# A nanobody against a proline-rich loop

Proline, with its rigid ring and no backbone NH to donate, is the signature residue of this site. The target is an iron-type alcohol dehydrogenase/glycerol dehydrogenase GldA domain-containing protein from Xylariomycetidae. Every structure and binding outcome here comes from a prediction model, and none is measured.

Target sequence: MATPSTLEPIPVLLCGKFPSHTKATSEILQPEFKVIKICTNPSEAATAVKALFSSSGSSNGNNNSNSKPILDGIEYDRPRVVIMGGGYSHADFAAIHNVVDGARSVPWVRPLGTKPDGPERLPAQPPSAGEIAGRVRRVLDEHLGELREGGGAGQIWWM

Starting nanobody: QVQLVETGGGLVQAGGSLRLSCAASGSISSIYIMGWFRQAPGKEREFVATIRLSDGRTYYADSVKGRFTISRDNGKNMVYLQMHSLKPEDTAIYYCAASESDNWDFYYSVDYWGQGTQVTVSS

Numbering is sequential along each chain and follows no antibody scheme. Each candidate edits the incumbent, the best binder so far, and is compared with it.

## Binder loops CDR2 and CDR3

What does p.Arg52Tyr do in CDR2, where the arginine only grazes target Pro116?

Prediction: The candidate is far less likely to bind, by the model. It has no reliable placement, and so light a contact does not explain the loss.

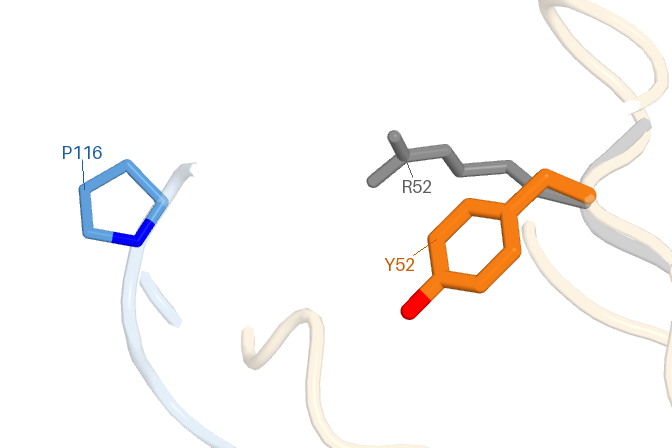
The p.Arg52Tyr edit overlaid on the earlier pose near target Pro116, with the old side chain gray, the new one orange and target residues blue. Each close-up shows one of several predicted models, with close polar atoms joined by dashes; the text counts only contacts that most of the models share.

How does p.Asn103Tyr fare in CDR3? The asparagine hydrogen-bonds to the backbone of target Tyr88 and rests against Ser89 and Thr114.

Prediction: The edit is predicted to be deleterious. The pose becomes uncertain, perhaps because a bulky ring cannot replace a compact amide beside the target's backbone.

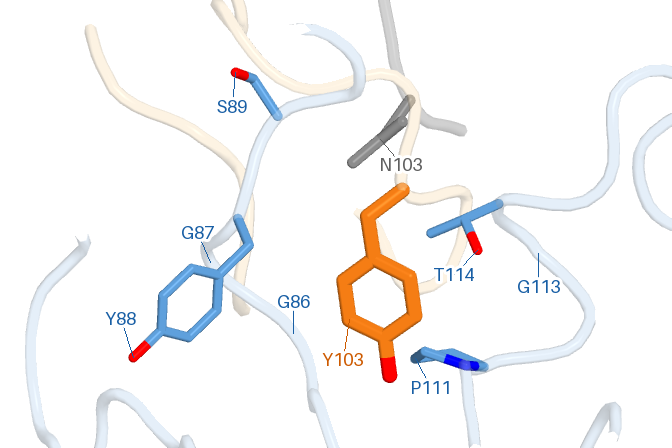
The p.Asn103Tyr edit with target Tyr88, Ser89 and Thr114.

What about p.Tyr107Asp, also in CDR3? The tyrosine lies along target Pro123 through Pro126 and hydrogen-bonds to the Pro123 backbone.

Prediction: This is predicted to be severely damaging, with no dependable pose. Aromatic rings stack well on prolines, which a small carboxylate presumably cannot do. The starting design remains the incumbent.

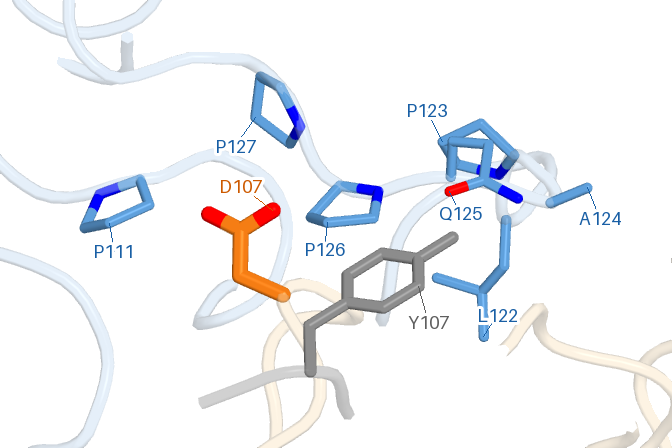
The p.Tyr107Asp edit overlaid on the earlier pose near target Pro123 and Pro126.

## Binder position 59 and the middle of CDR3

What happens when p.Tyr59Met, p.Ser101Asp and p.Asp105Leu arrive together? In CDR2, Tyr59 touches target Pro119, Arg121 and Leu122, hydrogen-bonding to the Pro119 backbone. Ser101 brushes target Ser89, and Asp105 shares a backbone hydrogen bond with target Gly113.

Prediction: The trio is predicted to be advantageous and is carried forward. Met59 meets target Gly118, Pro119 and Leu122, Asp101 meets Ser89, and Leu105 covers Gly86 and Gly113. Binder Trp104 gains a hydrogen bond to the target's Pro116 backbone. Nonpolar chains may suit these glycine-rich surfaces, but no single edit can take the credit.

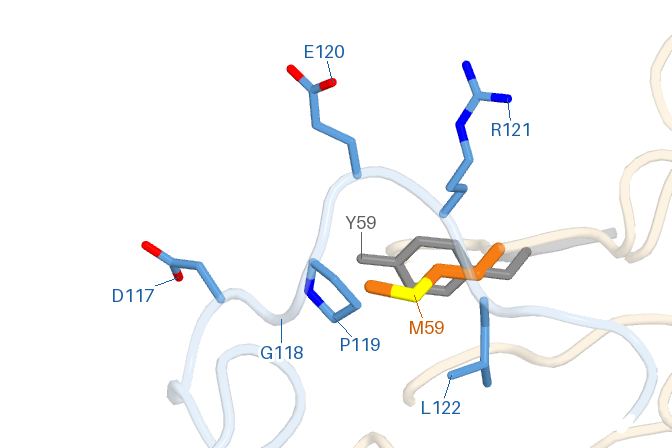
The p.Tyr59Met edit with target Gly118, Pro119, Arg121 and Leu122.

What if p.Asp101Ser restores the serine, replacing the aspartate that leans on target Ser89?

Prediction: The model finds binding more likely, so the reversal stays. Ser101 hardly reaches the target, but binder Asp102 gains hydrogen bonds to target Ser89 and the Ala91 backbone. The previous gain therefore probably came from position 59, position 105 or both.

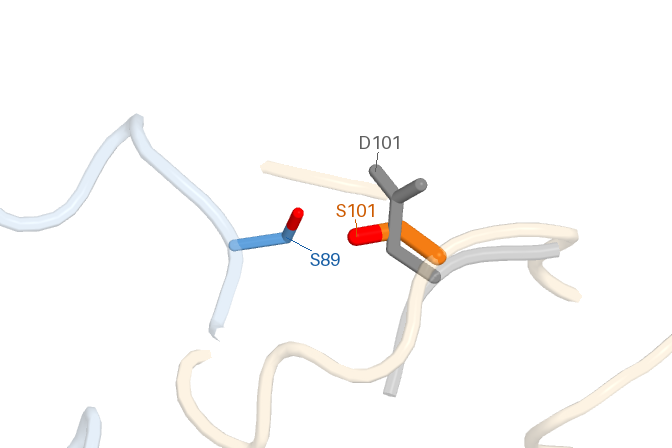
The p.Asp101Ser edit beside target Ser89.

Next door, what does p.Asp102Glu do? The aspartate touches target His90 and hydrogen-bonds to Ser89 and the backbones of His90 and Ala91.

Prediction: The longer acid is predicted to be beneficial and joins the incumbent. Yet Glu102 holds no lasting contact, and binder Met59 loses target Leu122. The contacts do not explain this gain.

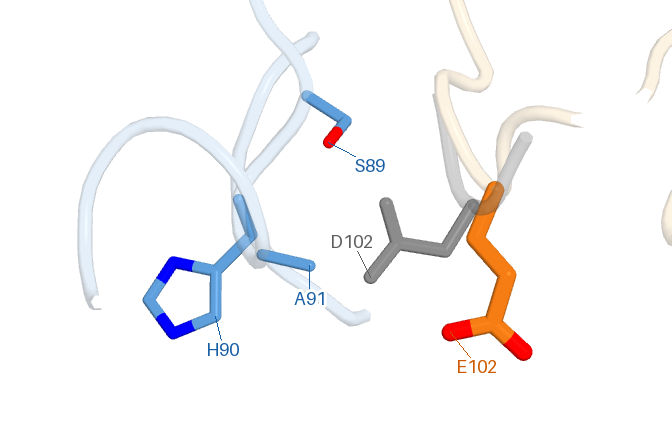
The p.Asp102Glu edit with target Ser89, His90 and Ala91.

## Along the target's proline-rich loop

How does p.Trp104Leu fare? This CDR3 tryptophan lies against target Gly118 and Pro119 and hydrogen-bonds to the Pro116 backbone.

Prediction: By the model, binding becomes much less likely, and the pose is unresolved. Leucine keeps the hydrophobicity but probably misses the indole's broad face and NH donor.

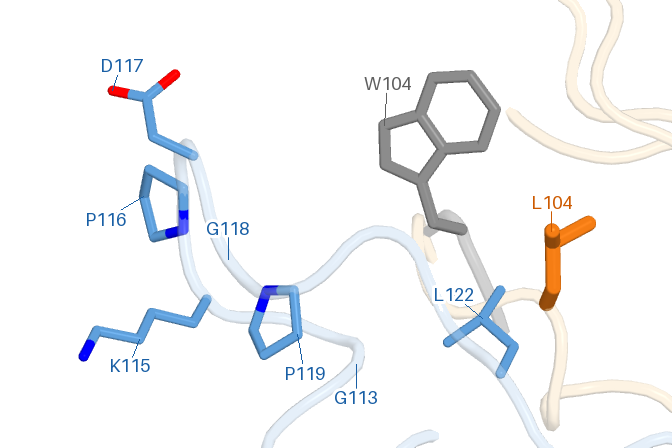
The p.Trp104Leu edit with target Pro116, Gly118 and Pro119.

What of p.Tyr107His, where the tyrosine now contacts target Leu122, Pro123 and Pro126?

Prediction: The swap is predicted to be strongly deleterious, with no trustworthy placement. Like aspartate, histidine may be too small and polar for this surface.

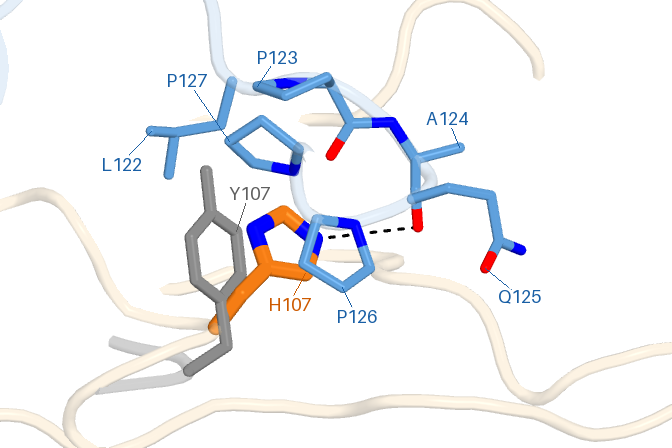
The p.Tyr107His edit with target Leu122, Pro123 and Pro126.

And p.Arg57Tyr in CDR2? The arginine rests against target Asp117 and hydrogen-bonds to its backbone.

Prediction: The edit is predicted to be highly damaging, and the model cannot settle on a pose. A flexible positive chain plausibly suits this acidic spot better. None of these last three edits is kept.

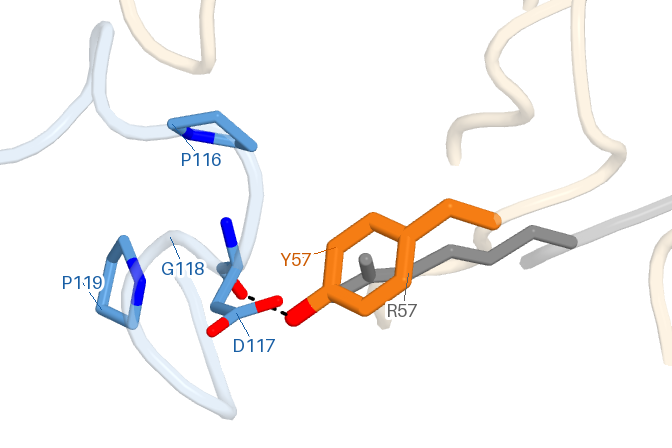
The p.Arg57Tyr edit with target Pro116 and Asp117.

What follows from p.Met59Arg, given that the methionine touches target Gly118 and Pro119?

Prediction: This candidate is more likely to bind, by the model, and becomes the incumbent. Arg59 hydrogen-bonds to the backbones of target Gly113 and Pro119 and contacts Glu120 and Leu122. Binder Tyr60 pairs backbone to backbone with target Glu120 and Leu122, while Trp104 shifts onto target Pro116. Arginine's reach and multiple donors likely let it bridge separate backbone carbonyls.

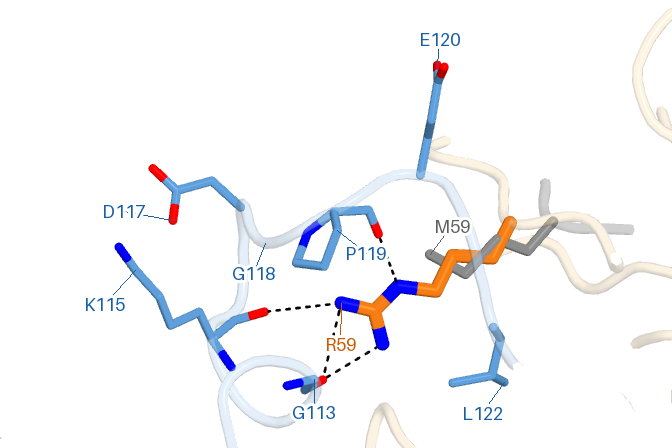
The p.Met59Arg edit with target Gly113, Pro119, Glu120 and Leu122.

## CDR3 and its CDR2 neighbors

How do p.Asn103Asp, p.Leu105Asn and p.Tyr107Leu work together? Asn103 now hydrogen-bonds to the target's Gly86 backbone and touches Ser89. Leu105 covers target Gly86, Gly113 and Thr114, and Tyr107 spans Leu122, Pro123, Pro126 and Pro127.

Prediction: The set is predicted to be very damaging. Asp103 and Asn105 hydrogen-bond to the backbones of target His90 and Gly86, respectively, but Leu107 retains only Pro123. Lost nonpolar coverage may outweigh the new bonds, though the edits cannot be separated.

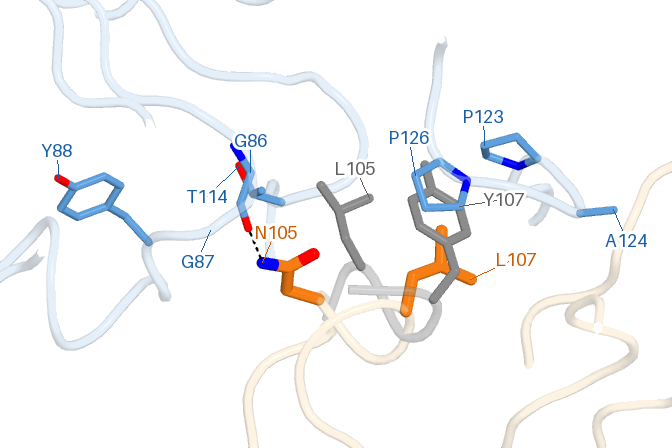
The p.Leu105Asn and p.Tyr107Leu edits with target Gly86, Thr114, Pro123 and Pro126.

What does p.Trp104Tyr do, when the tryptophan both sits against target Pro116 and hydrogen-bonds to its backbone?

Prediction: The model rates binding far less likely. Tyr104 keeps the contact but loses the hydrogen bond. Together with the leucine result, this suggests that the indole's shape and donor matter.

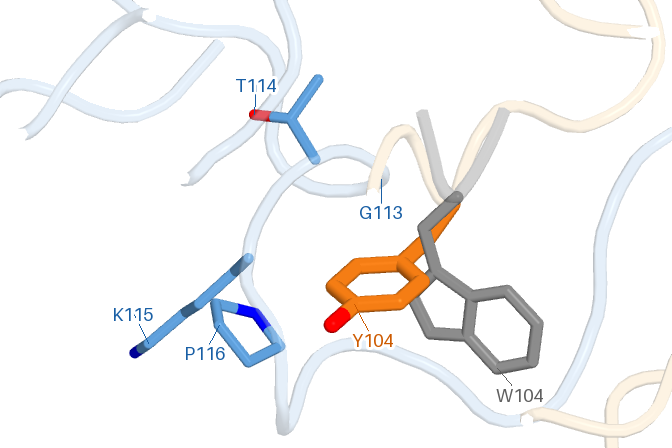
The p.Trp104Tyr edit beside target Pro116.

What about p.Phe106Trp, at a CDR3 residue that just skims target Leu122?

Prediction: A strongly deleterious effect is predicted, with no credible pose. The contacts offer no explanation, although a larger ring might disturb CDR3's own shape.

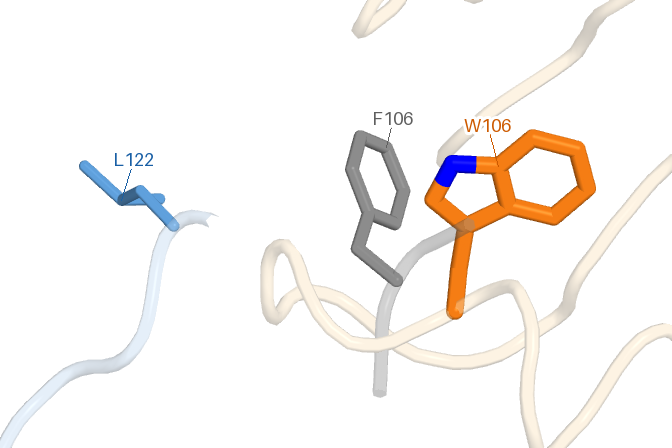
The p.Phe106Trp edit beside target Leu122.

How does the combination of p.Arg59Tyr, p.Asn103Asp and p.Trp104Tyr fare? The old residues hydrogen-bond to the target's backbone: Arg59 at Gly113 and Pro119, Asn103 at Gly86, and Trp104 at Pro116.

Prediction: It is much less likely to bind, by the model, and its placement is uncertain. Since p.Trp104Tyr is predicted to be damaging alone, this says little about the other two.

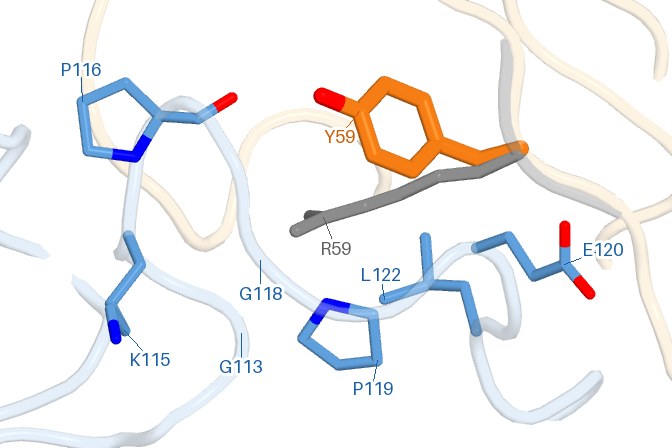
The p.Arg59Tyr edit overlaid on the earlier pose near target Gly113, Pro119 and Leu122.

What comes of p.Arg52Leu, p.Glu102Ile and p.Leu105Asn? Arg52 now hydrogen-bonds to the target's Pro116 backbone, Glu102 brushes target Ser89 and Ala91, and Leu105 covers Gly86, Gly113 and Thr114.

Prediction: Together they are predicted to be severely deleterious, and no firm pose emerges. Losing a donor at 52 or nonpolar bulk at 105 could contribute, but neither is isolated.

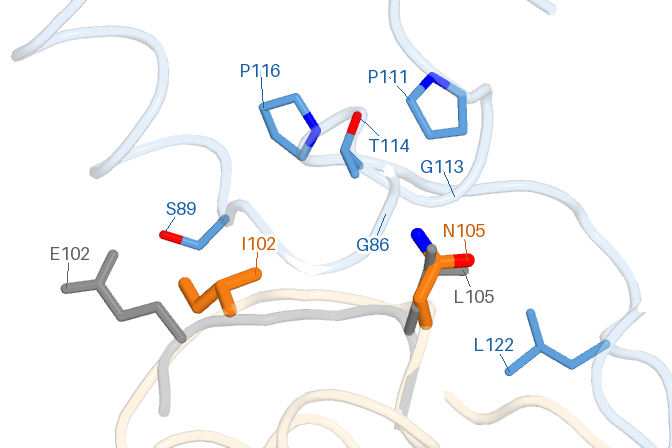
The p.Leu105Asn and p.Glu102Ile edits with target Gly86, Ser89, Gly113 and Thr114.

What does p.Arg59Asn do to the position linking the backbones of target Gly113 and Pro119?

Prediction: Binding is far less likely, by the model. Asn59 touches target Arg121 and hydrogen-bonds to the Leu122 backbone, while binder Arg52 and Tyr60 lose their backbone bonds to the target. Asparagine seems too short to make the bridge.

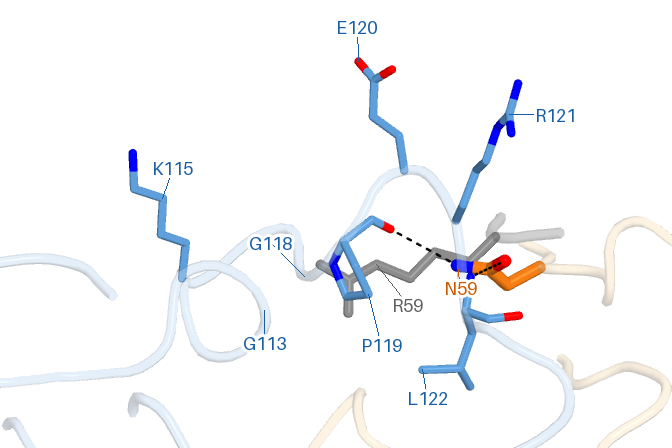
The p.Arg59Asn edit with target Gly113, Pro119, Arg121 and Leu122.

How does p.Tyr108Phe fare in CDR3, where the tyrosine contacts target Phe18, Gly86 and Pro126?

Prediction: Removing the hydroxyl is predicted to be highly damaging. Phe108 keeps those partners and adds target His21, so the contacts leave the loss unexplained.

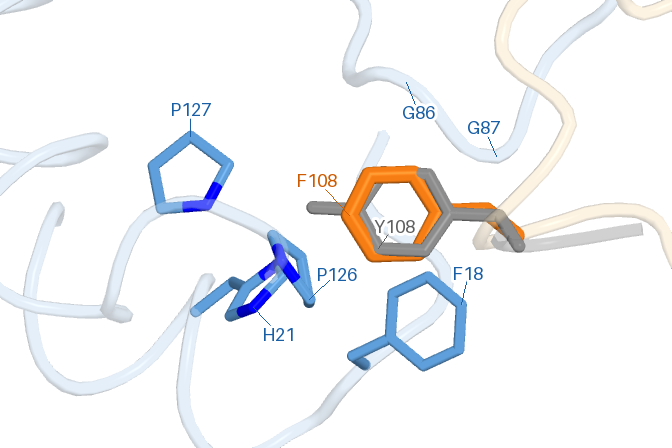
The p.Tyr108Phe edit with target Phe18, His21, Gly86 and Pro126.

## The whole interface

The best design overall is the incumbent established by p.Met59Arg. Relative to the start it carries p.Tyr59Arg, p.Asp102Glu and p.Asp105Leu. It is predicted to be far more likely to bind, with a confidently modelled interface.

Final nanobody: QVQLVETGGGLVQAGGSLRLSCAASGSISSIYIMGWFRQAPGKEREFVATIRLSDGRTRYADSVKGRFTISRDNGKNMVYLQMHSLKPEDTAIYYCAASESENWLFYYSVDYWGQGTQVTVSS

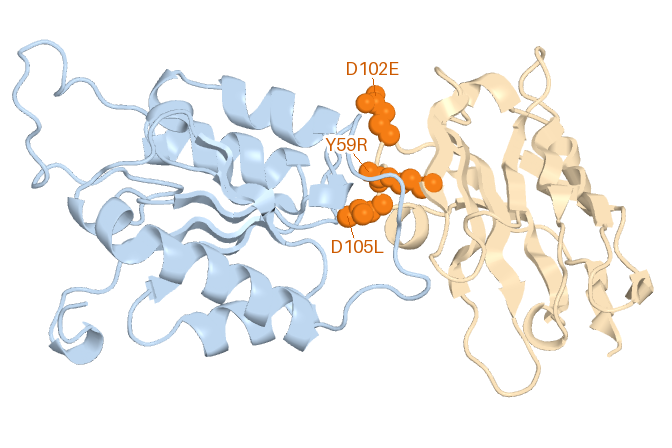
The final complex, with the target pale blue, the binder pale orange and side chains that differ from the start as orange spheres.

The predictions favor a binder that offers hydrogen bonds to the target's loop backbone and broad rings to its prolines. On the binder, that means long, positive arginines at 52, 57 and 59, tryptophan at 104 against target Pro116, and tyrosines at 107 and 108 around target Pro126. They also favor keeping Ser101, Glu102, a compact Asn103 and Phe106, while support for Leu105 comes only from combined edits.

The unedited framework contributes too: binder Phe47 and Tyr60 pair with the target's backbone, and Asp62 and Lys65 form salt bridges with target Arg121 and Glu120, respectively.

The predictions argue against tyrosine at 52, 57 or 103, a short chain at 59, and smaller side chains at 104 or 107. Even conservative aromatic swaps at 104, 106 and 108 are predicted to be strongly deleterious.